Designing a minibinder against Hcp

The binder covered a patch of the target where a short helix, neighboring strands and loops presented nonpolar side chains among polar groups. That target was Hcp, a type VI secretion system needle protein from Flavobacteriaceae. All structures and binding effects here are model predictions, and experiments might disagree.

Target sequence: MSFLSQLEINDKKYKILECTFDFDQPLDDSGRPSGRPRGGIILLTLEFTNETNLLTWMVSPTQQEDGKVTFFRQDGMSKMLSIEFTKAYCAKLSGYFNHTGNQPLKLRIKITAEEMNLNNVPFKNNWPVKQ

Starting binder, 84 residues: MSFEGMTPRELFRAAARRFLREHPELRGREPDEELGNLAFIAFLASLMRQDGATEEELERLRERLLEAGPENPESWRRFYREVQ

The binder's second helix laid Phe43, Leu44 and Met48 across target Phe48 and Leu55. Its third helix met target Met58 and Val59, and the following loop and fourth helix ran along target Ser94 to His99. Each variant made substitutions in the best binder so far, the parent sequence.

In the computational screen, L47T with S75M was predicted to weaken binding greatly. Binder Leu47 had rested against target Asn50, while binder Ser75 hydrogen-bonded to target Phe97 and His99. Methionine lacks serine's hydroxyl, but the variant could not be placed reliably, and neither substitution could be singled out.

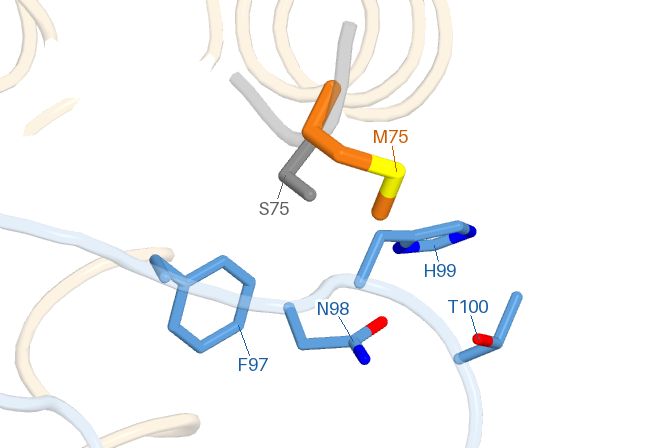
S75M beside target Phe97, Asn98 and His99, with the old side chain gray, the new one orange and target residues blue. Only one of the repeated predictions is pictured each time, with dashes for its possible hydrogen bonds; the text follows the consensus of the predictions, so the two can differ.

The L44Y and R64K variant was expected to bind more weakly than its parent. The tyrosine kept leucine's contacts with target Phe48 and Leu55 and reached Leu107, while the lysine still met target Met58. However, binder Ser75 lost its hydrogen bond to target Phe97, suggesting a disturbed fit farther along.

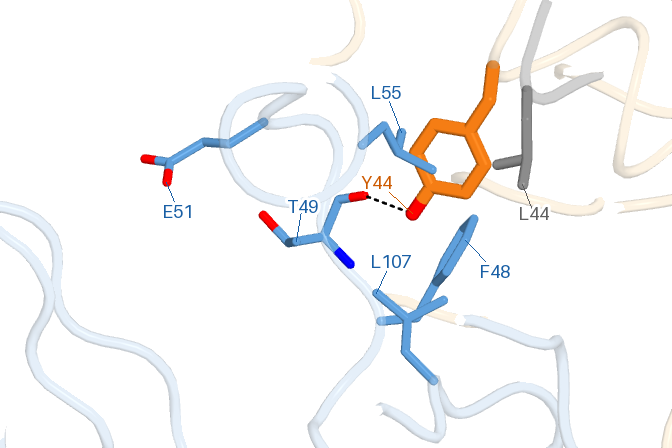
L44Y near target Phe48, Leu55 and Leu107.

For E57Q with R78E, the prediction was enhanced binding, and both entered the parent sequence. Binder position 57 still touched target Val59, and position 78 still touched target His99. Local charges changed, but the contacts did not explain the gain.

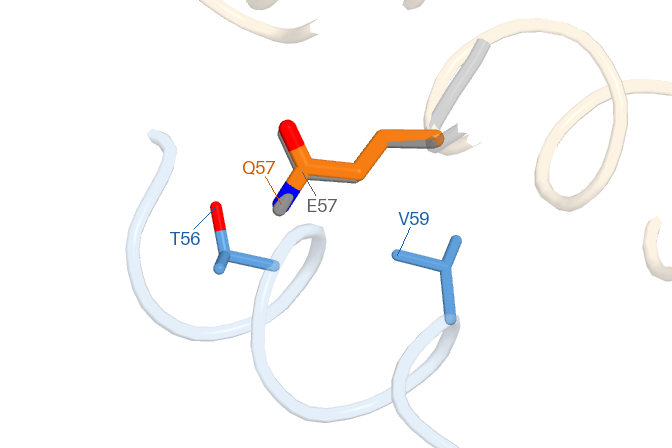
E57Q beside target Thr56 and Val59.

R9H, L11K, A68P and F79Y together were predicted to weaken binding. Binder Arg9 and Phe79 had both leaned on target Phe97, whereas their replacements only grazed the target. The binder shifted, and its Glu71 lost a hydrogen bond to target Ser94 and a salt bridge to Arg108. Proline may also have strained the third helix.

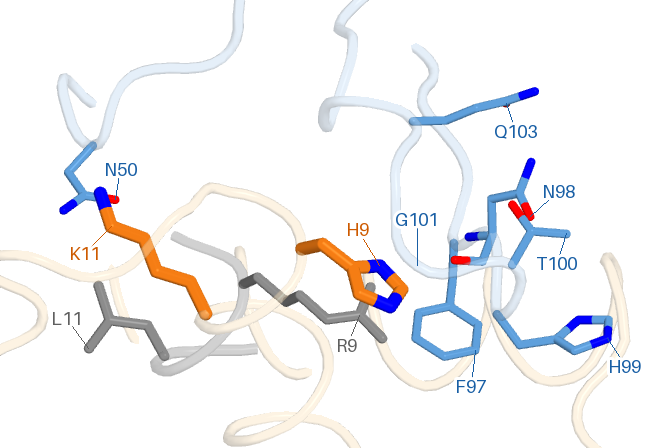
R9H and L11K with target Asn50, Phe97 and Gln103.

The P8I, F12Y, R60F and G69S variant was expected to bind far more weakly. Binder Phe12 had contacted target Phe97 and Leu105, but tyrosine found no lasting partner, perhaps because its hydroxyl suited that nonpolar spot poorly. Binder position 60 also lost its hydrogen bond to the target's Val59 backbone.

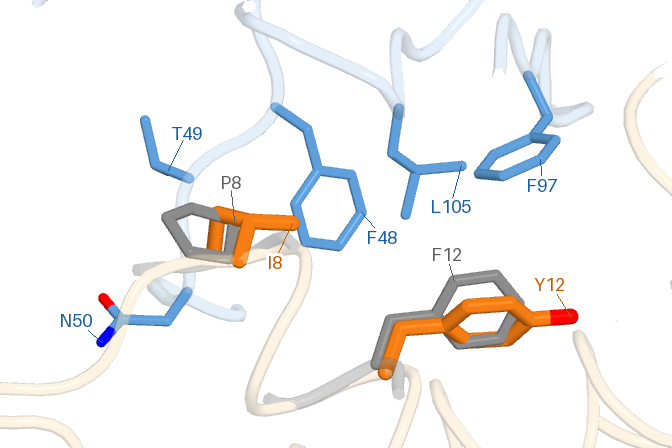
P8I and F12Y near target Phe48, Phe97 and Leu105.

For L11A, in the first helix, the predicted call was stronger binding, and it was carried forward. Both side chains only brushed target Asn50, but the backbone of binder Met6 gained a hydrogen bond to that residue. The smaller alanine may have let the nearby loop settle closer.

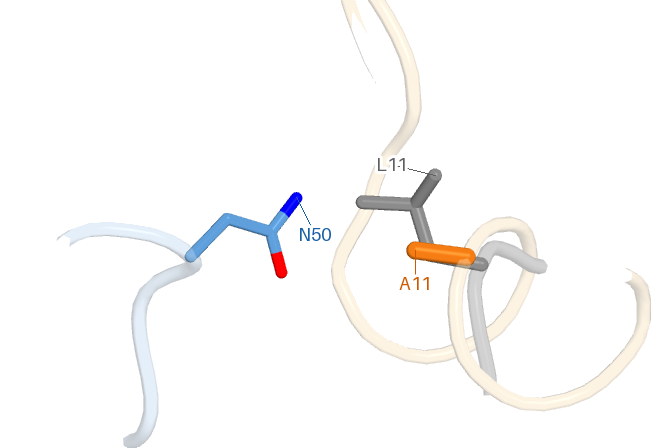
L11A beside target Asn50.

In the screen, L44A, L47D, Q57V and R64T were predicted to weaken binding sharply, and no reliable binding arrangement emerged. Both binder leucines had covered target Phe48. Shrinking one and charging the other plausibly spoiled that nonpolar fit, although the third-helix substitutions facing target Met58 and Val59 could have contributed.

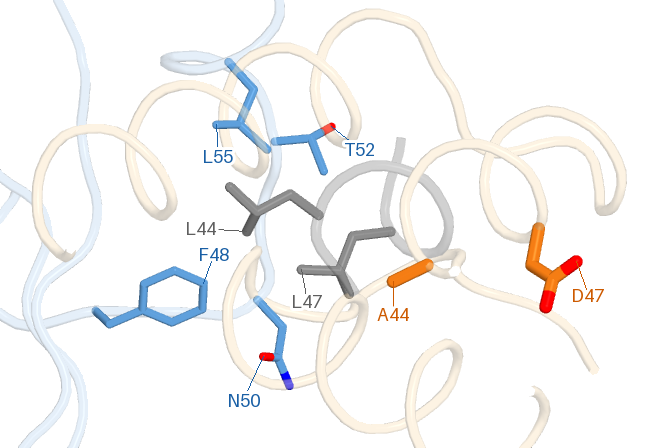
L47D and L44A laid onto the earlier design's pose, near target Phe48, Asn50 and Leu55.

The P8S and D51L variant was expected to bind much more weakly. Binder Pro8 had sat against target Phe48 and Thr49, and serine left both. Leucine traded aspartate's hydrogen bond to target Thr52 for packing around target Phe48, Asn50 and Thr52. The binder shifted, and its Leu44 parted from target Leu55.

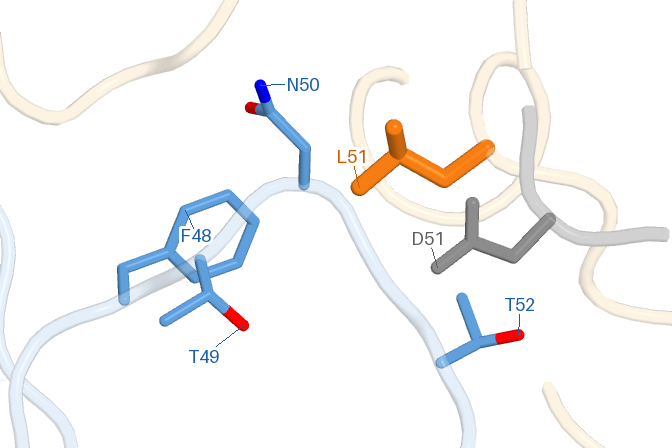
D51L near target Phe48, Asn50 and Thr52, with the old binder laid onto the new pose.

For R9S with M48E, the prediction was greatly reduced binding. Serine gave up arginine's contact with target Pro104. Glutamate stayed against target Thr52 and Leu55 and hydrogen-bonded to the Thr56 backbone, but that bond may not have repaid the cost of taking a charge out of water.

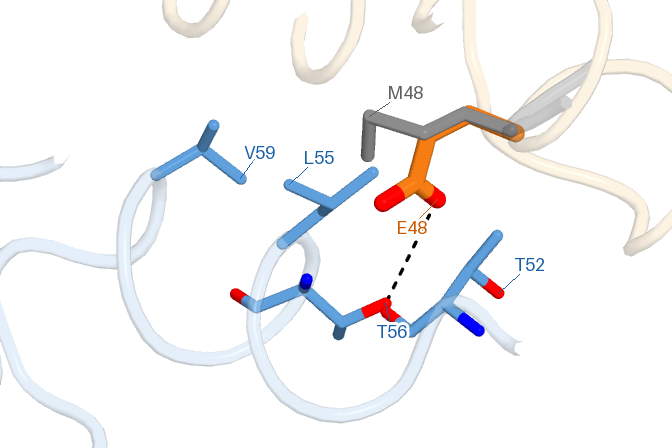
M48E among target Thr52, Leu55 and Thr56.

In the screen, D51N, R64F, E71Y and S75F were predicted to weaken binding greatly. Binder positions 51 and 64 kept their contacts with target Thr52 and Met58, respectively. Tyrosine, however, lost glutamate's hydrogen bond to target Ser94 and its salt bridge to Arg108. Binder Phe75 touched only target Phe97, where serine had also met Asn98 and His99, and binder Glu78 and Phe79 lost contacts too. The bulky rings may have pushed the loop and fourth helix away, though no single substitution could be blamed.

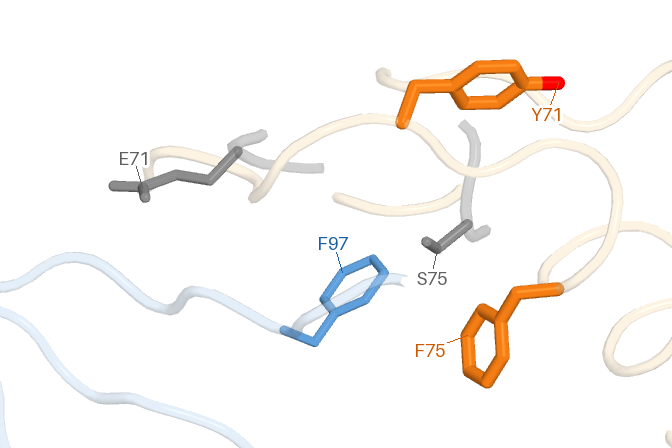
S75F and E71Y with target Phe97, with the old binder laid onto the new pose.

The M48D variant was expected to bind far more weakly. Methionine had lain against target Thr52 and Leu55, while the aspartate variant had no dependable placement. This isolated substitution suggested that the site preferred a long nonpolar side chain to a short, charged one.

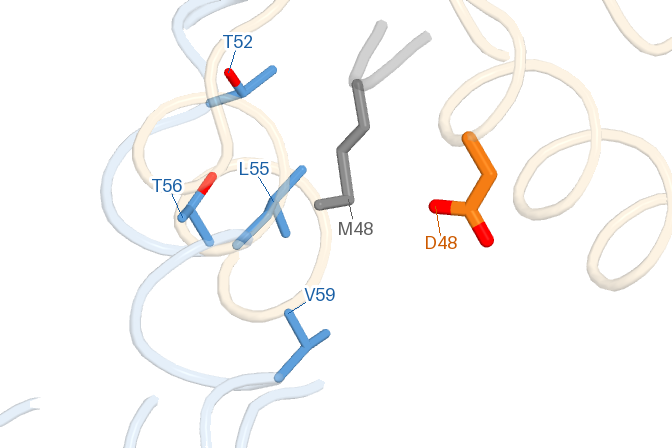
M48D laid onto the earlier design's pose, near target Thr52, Leu55 and Thr56.

For P8N, the predicted call was weaker binding. Asparagine kept the contact with target Phe48 but lost Thr49, and binder Met6 lost its backbone hydrogen bond to target Asn50. Proline's rigid ring probably helped to position the start of the first helix.

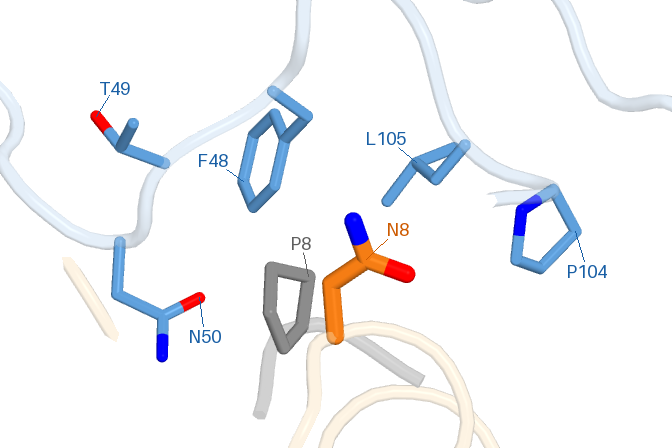
P8N near target Phe48, Thr49 and Asn50.

In the screen, F43V was predicted to weaken binding severely. The binder's phenylalanine had met target Phe48, whereas valine made no sustained contact. Being nonpolar was apparently insufficient without the ring's reach.

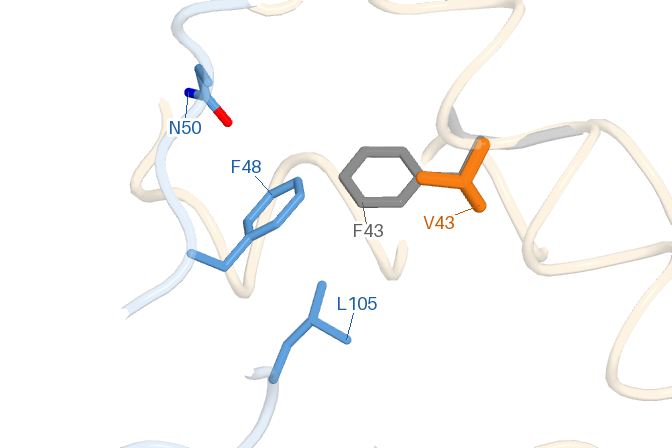
F43V near target Phe48, Asn50 and Leu105.

The E71D variant was expected to bind about as well as its parent, and it was not carried forward. The shorter loop residue lost the hydrogen bond to target Ser94 but touched Tyr96 and kept the salt bridge to Arg108. Preserving the charge may have been enough.

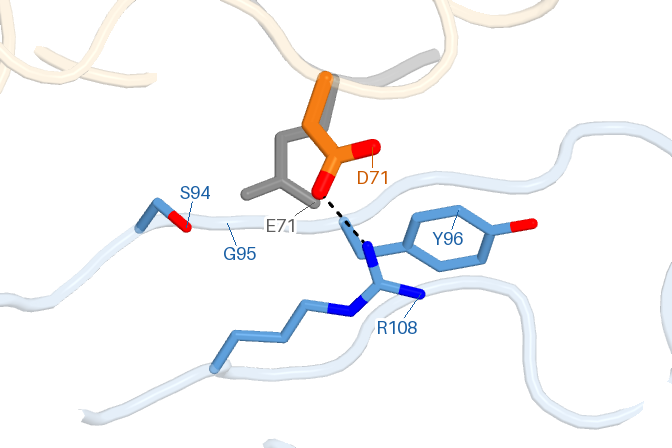
E71D with target Ser94, Tyr96 and Arg108.

For F3Y, D51S, E55D and W76Y, the prediction was stronger binding, and this variant became the parent sequence. Binder Trp76 had only skimmed target Phe97, while tyrosine packed against it and hydrogen-bonded to the target's Gly95 backbone. Binder Ser51 kept the bond to target Thr52, and binder positions 3 and 55 made no stable contact. The new bond from position 76 offered a plausible explanation, though no variant isolated it.

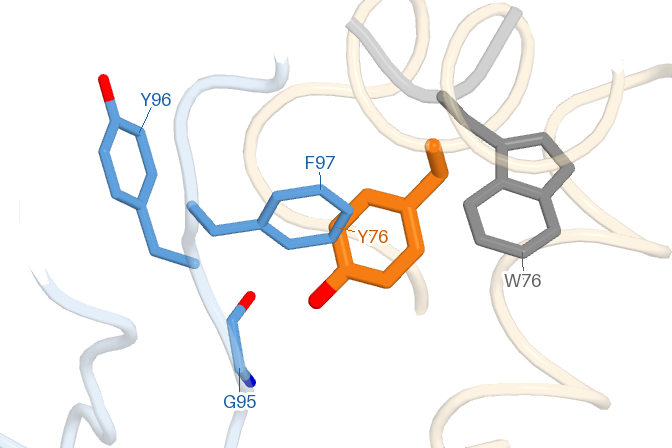
W76Y beside target Gly95, Tyr96 and Phe97.

In the screen, F40S was predicted to cause a large loss of binding. This second-helix phenylalanine had covered target Gly95, where the absence of a side chain leaves room for a ring. Serine apparently could not fill the space, and binder Pro8 also lost target Phe48, Thr49 and Leu105.

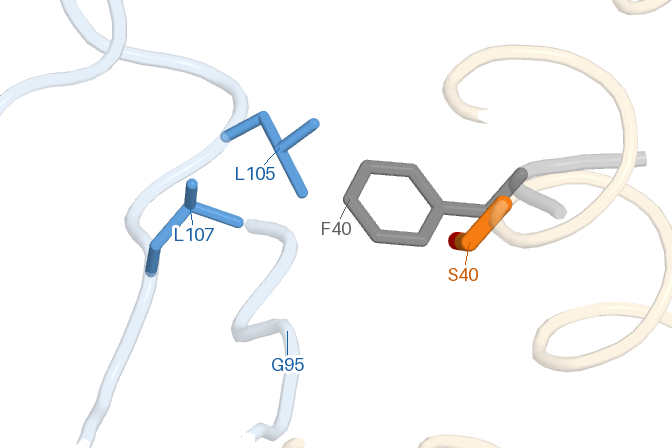
F40S near target Gly95, Leu105 and Leu107.

The variant with R9S alone was expected to bind more weakly. In this parent, the arginine touched target Leu105 and hydrogen-bonded to the backbones of target Asn98, His99 and Gln103. Serine kept only the Gln103 bond, presumably being too short to span the loop.

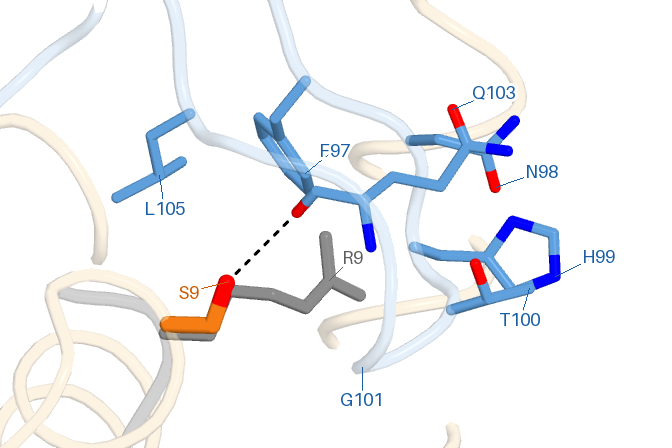
R9S with target Asn98, His99, Gln103 and Leu105.

For F43I, M48H, E71Y and N72F, the predicted call was far weaker binding. Isoleucine, like valine earlier, lost target Phe48, and histidine put a polar ring beside target Leu55. Tyrosine gave up the salt bridge to target Arg108, though it bonded to the target's Phe97 backbone, while phenylalanine lost asparagine's hold on target Tyr96 and Phe97. Their individual effects could not be separated.

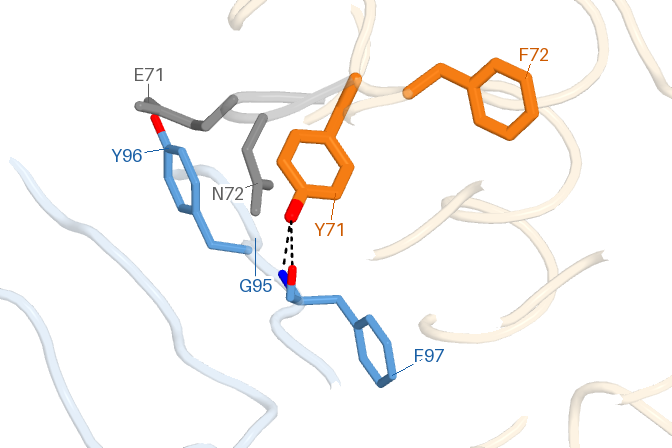
E71Y and N72F near target Gly95, Tyr96 and Phe97, with the old binder laid onto the new pose.

The best design carried F3Y, L11A, D51S, E55D, E57Q, W76Y and R78E, and was predicted to bind far better than the start.

Final sequence: MSYEGMTPREAFRAAARRFLREHPELRGREPDEELGNLAFIAFLASLMRQSGATDEQLERLRERLLEAGPENPESYREFYREVQ

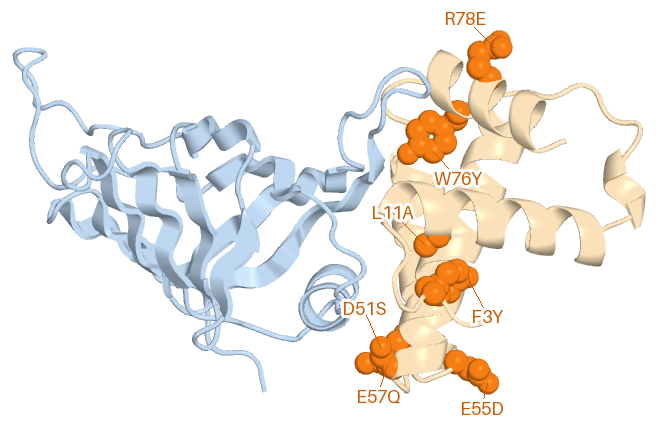
The final complex, with the target pale blue, the binder pale orange and side chains that differ from the start as orange spheres.

The predictions favored a nonpolar center on the binder's second helix: Phe40 over target Gly95, Phe43 against target Phe48, and Met48 beside target Leu55, with less direct support for binder Leu44 and Leu47. Around it, they favored proline at binder position 8, a long hydrogen-bonding arginine at 9, a small residue at 11, and an acid at 71 facing target Arg108. Hydrogen-bonding side chains at binder positions 51, 72, 75 and 76 also appeared suitable, although these were changed only in combinations. The predictions argued against shrinking the central aromatic residues or placing an acid against target Leu55.